Biochemist: A tryptophan sits in a loop at this site on MsrB, a peptide methionine sulfoxide reductase from Pseudomonadota, and a 65-residue minibinder lies across it.

The target is: MHTKTPTKTARSDAEWRAQLTAEQYYVTRQHGTEQAFTGPNWDQKAPGLYRCVCCRQALFRSETKFESGTGWPSFCQPVAPETVSEHKDRSFFMVRIEIRCAGCEAHLGHVFKDGPEPTGKRYCMNGTAMTFEPD

The starting binder is: MEFEITKKEIKQFLYSIQMENSSVYFKLKKAKGKFFSAEDLKKLRKFYIKFNKAIRDMIEFLDEQ

A model of the two together, with the target as the first chain:
Amino acid sequence: MHTKTPTKTARSDAEWRAQLTAEQYYVTRQHGTEQAFTGPNWDQKAPGLYRCVCCRQALFRSETKFESGTGWPSFCQPVAPETVSEHKDRSFFMVRIEIRCAGCEAHLGHVFKDGPEPTGKRYCMNGTAMTFEPD
Amino acid sequence: MEFEITKKEIKQFLYSIQMENSSVYFKLKKAKGKFFSAEDLKKLRKFYIKFNKAIRDMIEFLDEQ
């Protein structure tokens, strides 16, 4: 018996465009940022799980979400450190740390070091890059 | 002779500025008055709010075009 080990999701650009809405594609595949207070789930308070909209990998739990007042959904840590990757971003002469989904390299948002305990981190994510699964 | 920029490009820049500046706002909300009085911090937060309003007004103007 042979079972295929789950792998990172690899899809062509055309396949992503067919799977995603235009906004989801722009944010996750073209590194777009949604306007504050306009995306989904910035004000979501229900218990549940946030998954990558592209590959469905679990990214954040509601228990790590906090009210930041920024208009983007904010988390103090992912479900596990390896589910996201950090990339230095020097766009617009700003130095930021970009967060991508480790499963499919979708752009998710940025992380800041001004967050609450226990981690001191604020993962400032585009709500458009994730789906919410209520418990 | 023309420099062309799209509305989408300008709006992305403005959204990115708002996201980066959220760090300043978050820190001002949590600030303790080591170098600034409580009154100074209140004034700084008001200036920050005005700054974000100017950005929102620019976005609204672009949406009307």

Structural biologist: Every structure and outcome here is a computed prediction, plausible but unverified by measurement. Each trial is compared with the parent, the best design so far.

Biochemist: What does Q12H do, in the binder's first helix?

Structural biologist: Predicted affinity decreases. Gln12 rests against the target's Tyr26, Gly32 and Thr33 and hydrogen-bonds to the Thr33 backbone. Histidine may lack the reach for that bond, but the variant has no reliable placement to inspect.

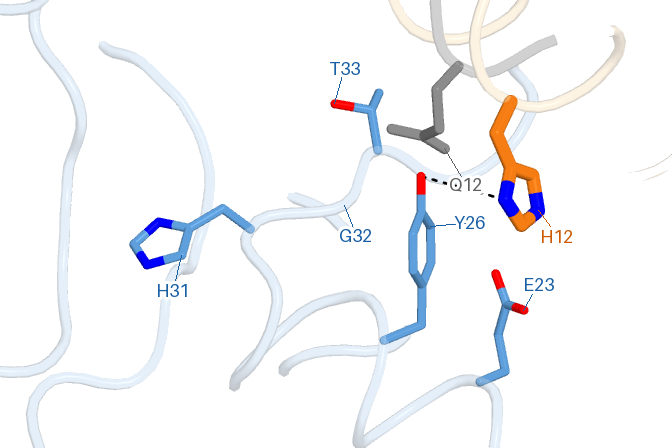
Q12H near the target's Tyr26, Gly32 and Thr33, with the old side chain gray, the new one orange and target residues blue. Only one of the repeated predictions is pictured each time, with dashes for its possible hydrogen bonds; the text counts only contacts that most of the models share.

Biochemist: And M19F, further along that helix?

Structural biologist: It underperforms in silico. Met19 nestles among the target's Trp72, His110, Phe112 and Cys124. A rigid ring probably fits that pocket less well than a flexible chain, though the variant's position is uncertain.

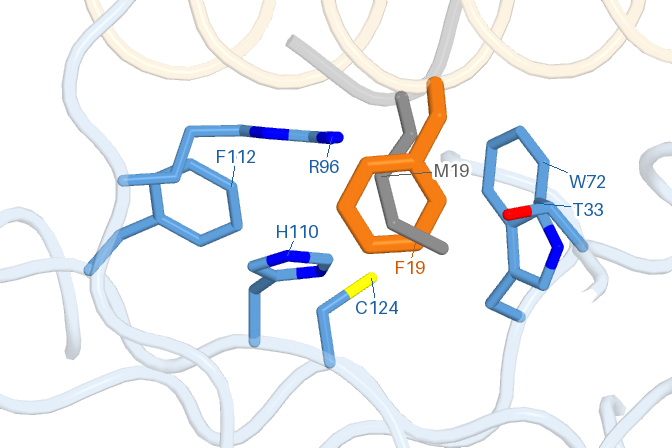
M19F among the target's Trp72, His110, Phe112 and Cys124.

Biochemist: What about E20R next door?

Structural biologist: The predicted effect is negative. Glu20 touches the target's Met94 and Arg96, so arginine could bring like charges together. Without a dependable bound structure, that remains an inference.

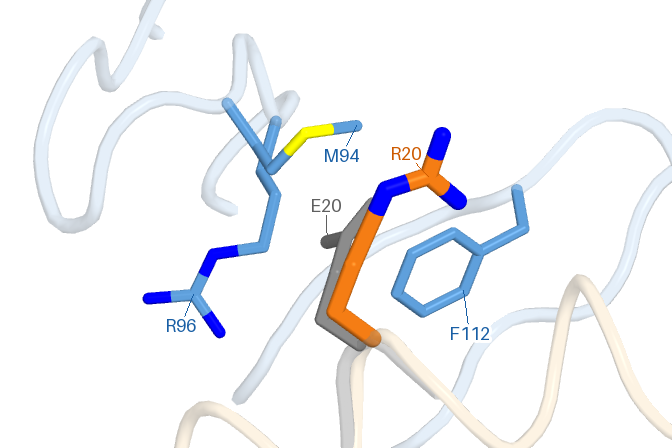
E20R beside the target's Met94 and Arg96.

Biochemist: How does Q12K fare?

Structural biologist: The modelled interaction gets weaker, with no trustworthy placement. Lysine may not reproduce glutamine's bond to the target's Thr33 backbone in this arrangement.

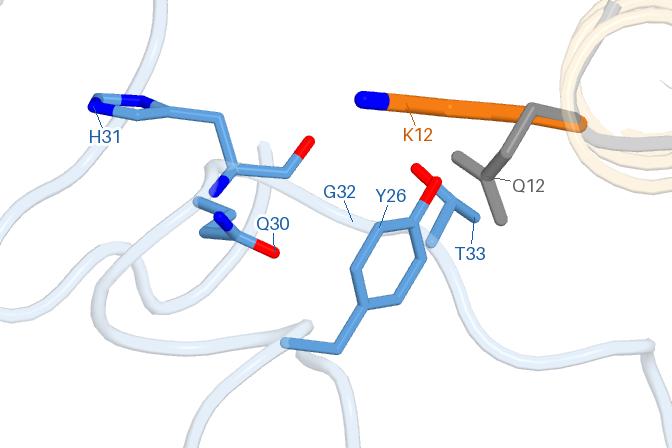
Q12K laid onto the parent's pose, near the target's Tyr26, Gly32 and Thr33.

Biochemist: And E20Q?

Structural biologist: Predicted affinity is essentially unchanged, so the parent stays. Gln20 keeps the contact with the target's Met94 and loses Arg96, suggesting that the negative charge is dispensable.

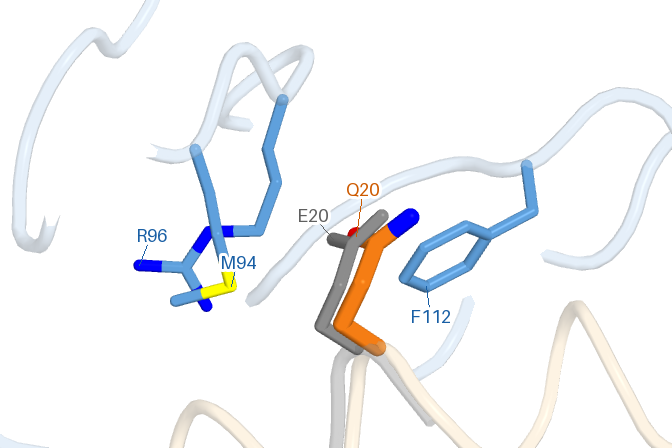
E20Q with the target's Met94, Arg96 and Phe112.

Biochemist: What happens with Q12T?

Structural biologist: It underperforms badly in silico and yields no convincing bound arrangement. Short, branched threonine probably cannot span the gap to the target's Tyr26 and Thr33 as glutamine does.

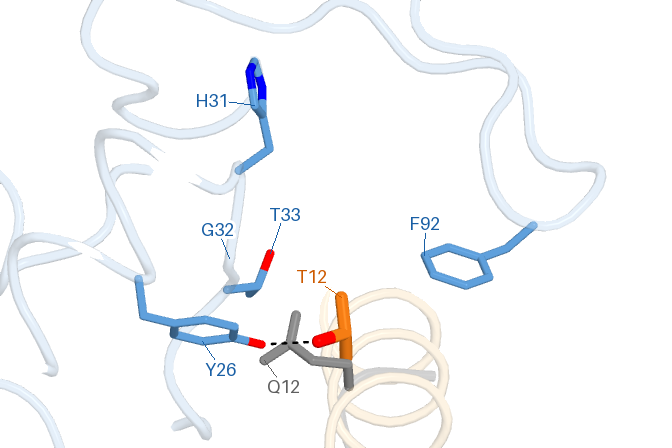
Q12T near the target's Tyr26, Gly32 and Thr33.

Biochemist: And Y15T, one turn along?

Structural biologist: Predicted affinity increases, making this the new parent. Tyr15 lies along the target's Thr33, Glu34 and Gln35. Thr15 gives up Glu34 but hydrogen-bonds to the Thr33 backbone. The binder's Gln12 releases that backbone and Gly32 and meets the target's Phe92, while binder Lys8 bonds to target Gln30 and binder Gln18 reaches target Gln35. A small polar residue seems to let the helix reseat.

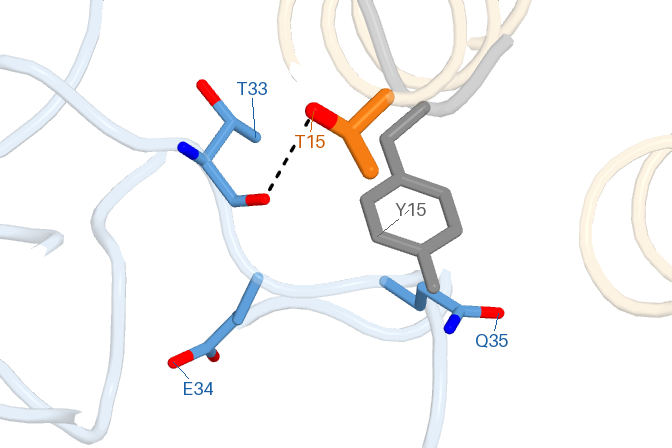
Y15T against the target's Thr33, Glu34 and Gln35.

Biochemist: What does I49K do, in the second helix?

Structural biologist: The modelled interaction weakens. Ile49 covers the target's Phe37, whereas lysine finds no lasting partner. The binder's Tyr48 also leaves Phe37, and its Arg45 and Gln18 lose their holds on target Gly69 and Gln35. That exposed ring apparently needs a hydrophobic neighbor.

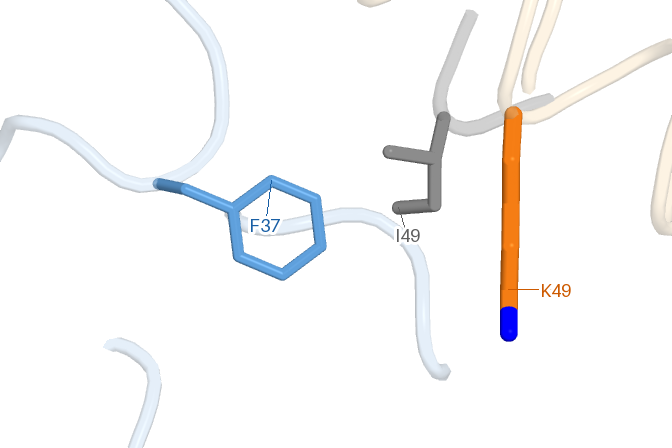
I49K beside the target's Phe37.

Biochemist: And R56N, on the same helix?

Structural biologist: It outperforms the parent in silico and is carried forward. Arg56 merely leans on the target's Gln35. Asn56 keeps that contact and hydrogen-bonds to both Gln35 and the Ala36 backbone, although binder Gln18 lets go of Gln35. A short amide, able to donate and accept bonds, seems well matched to this loop.

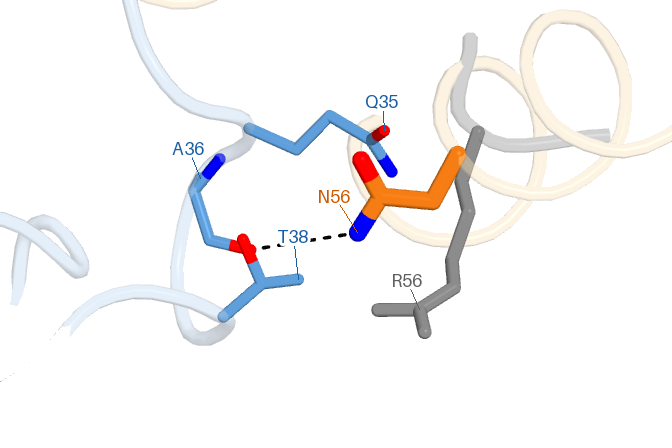
R56N with the target's Gln35, Ala36 and Thr38.

Biochemist: How about M19E?

Structural biologist: The predicted effect is neutral, and methionine stays. Glu19 still touches the target's His110 and Phe112 but loses Thr33, Trp72 and Cys124. It gains a salt bridge to Arg96 and a hydrogen bond to His110, which plausibly offset the lost packing.

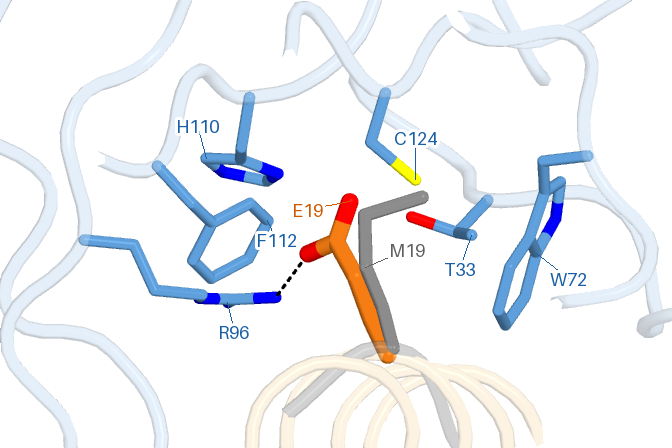
M19E among the target's Trp72, Arg96, His110 and Phe112.

Biochemist: What comes of F26L, in the first helix?

Structural biologist: The predicted effect is positive, and this becomes the parent. Phe26 contacts the target's Phe66, Ser68, Asp114 and Arg122; leucine keeps the latter two and trades the others for Thr70. Binder Lys30 gains a bond to the target's Gly115 backbone, while binder Lys29 loses one to the Ser68 backbone. The smaller side chain may settle more comfortably between these loops.

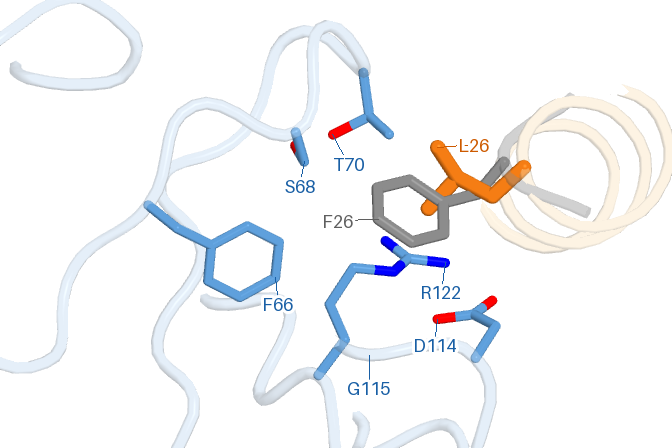
F26L near the target's Phe66, Thr70, Asp114 and Arg122.

Biochemist: And S23P?

Structural biologist: Predicted affinity decreases sharply. Pro23 still touches the target's Phe112 but lacks serine's hydrogen bond to Asp114, and proline tends to bend helices. The binder's contacts shift toward target Ser68 and Gly69, while others with Phe92, Met94 and Gly115 disappear, consistent with a displaced helix.

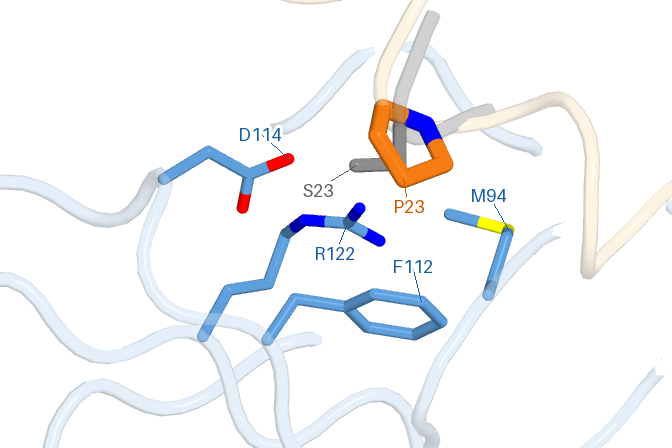
S23P beside the target's Phe112 and Asp114.

Biochemist: What does Q12K do on this parent?

Structural biologist: The modelled interaction holds level, and glutamine stays. Both residues touch the target's Tyr26 and Phe92 and bond to the Gln30 backbone. Lysine may be tolerated now because the binder's Thr15 has taken over the bond to target Thr33.

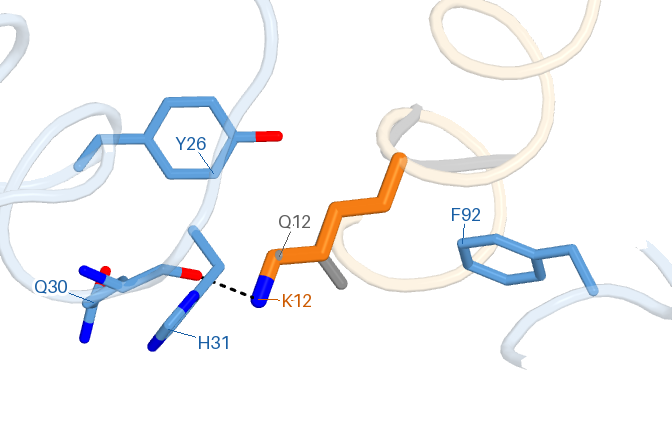
Q12K near the target's Tyr26, Gln30 and Phe92.

Biochemist: And M19E, with Leu26 now in the binder?

Structural biologist: Again it matches the parent in silico and is not kept. The same exchange recurs: broad packing, including the target's Trp72 and Cys124, gives way to polar bonds with Arg96 and His110.

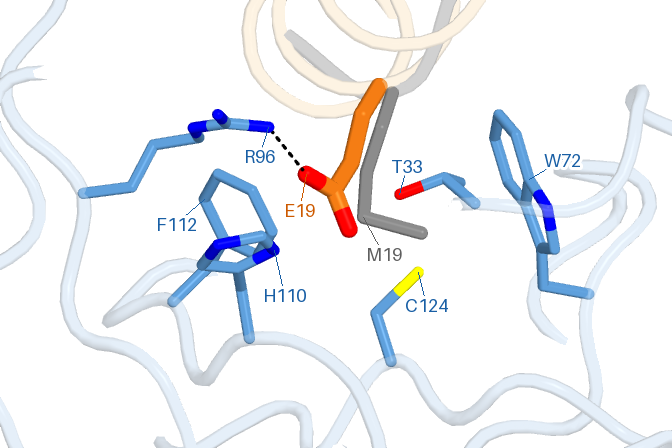
M19E with the target's Trp72, Arg96, His110 and Cys124.

Biochemist: What about T15I?

Structural biologist: The predicted effect is strongly negative. Isoleucine touches the target's Thr33, Glu34 and Gln35, as tyrosine does, but has no hydroxyl for the Thr33 backbone. Binder Met19 also loses target Cys124, and binder Asn52 loses target Ala36. Threonine's advantage probably lies in its hydrogen bond and compact size.

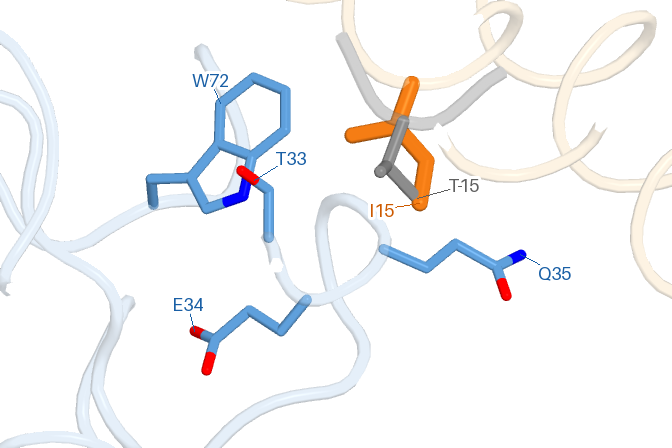
T15I against the target's Thr33, Glu34 and Gln35.

Biochemist: How does S22N fare?

Structural biologist: The modelled interaction gets much weaker. Ser22, in the first helix, touches the target's Thr70 and hydrogen-bonds to Arg122. Asparagine keeps Thr70 and adds Trp72 but drops the bond. Binder Ser23 comes away from target Phe112 and Asp114, and binder Ser16 from target Met94, as though the extra bulk props the helix up.

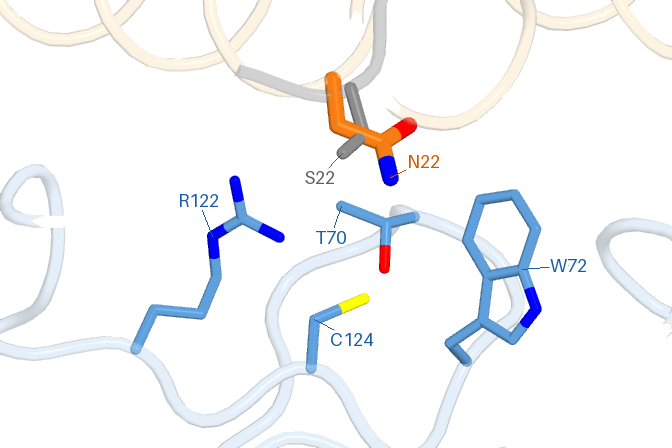
S22N among the target's Thr70, Trp72 and Arg122.

Biochemist: And E9A, early in that helix?

Structural biologist: Predicted affinity hardly moves, and the parent stands. Either residue only grazes the target's Phe92, so there is little to gain or lose.

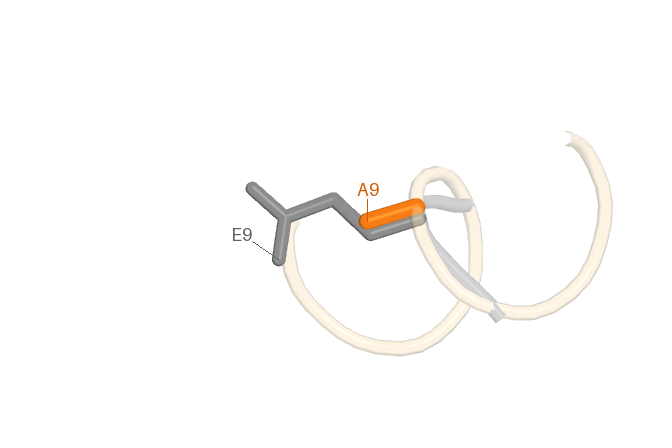
E9A, with no target residue close enough to be drawn.

Biochemist: What does N52V do, in the second helix?

Structural biologist: It performs on a par with the parent in silico and is not adopted. Both side chains lie against the target's Ala36 and Phe37, so fit may matter more than polarity here.

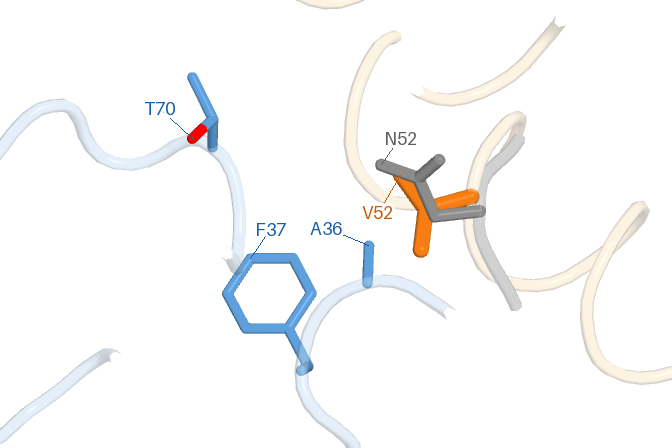
N52V beside the target's Ala36 and Phe37.

Biochemist: Which design comes out best overall?

Structural biologist: The one carrying Y15T+F26L+R56N, which far outperforms the starting binder in silico and has a confidently predicted interface.

Its sequence is: MEFEITKKEIKQFLTSIQMENSSVYLKLKKAKGKFFSAEDLKKLRKFYIKFNKAINDMIEFLDEQ

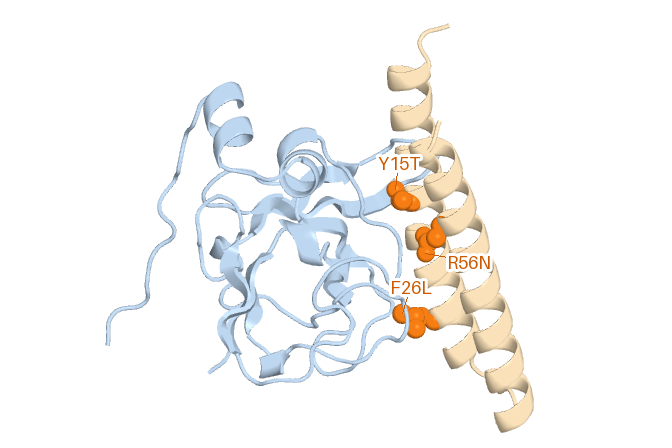
The whole final complex, target pale blue and binder pale orange, with side chains that differ from the start as orange spheres.

Biochemist: So what does this target want from a binder?

Structural biologist: The predictions favor a first helix with small hydroxyl residues bonding to the target: Thr15 to the Thr33 backbone, Ser22 to Arg122 and Ser23 to Asp114. Among them, binder position 19 needs a flexible side chain for the pocket by the target's Trp72 and His110, with methionine and glutamate about equal. Leucine is preferred to phenylalanine at 26, and position 12 suits a long polar residue, glutamine being the safer choice.

On the second helix, they favor hydrophobic Ile49 over the target's Phe37 and a short amide at 56 for its Gln35 and Ala36. Binder positions 9 and 52 tolerate the substitutions tried, and 20 accepts glutamine. The choices to avoid are histidine or threonine at 12, bulky side chains at 15, phenylalanine at 19, arginine at 20, asparagine at 22, proline at 23 and lysine at 49.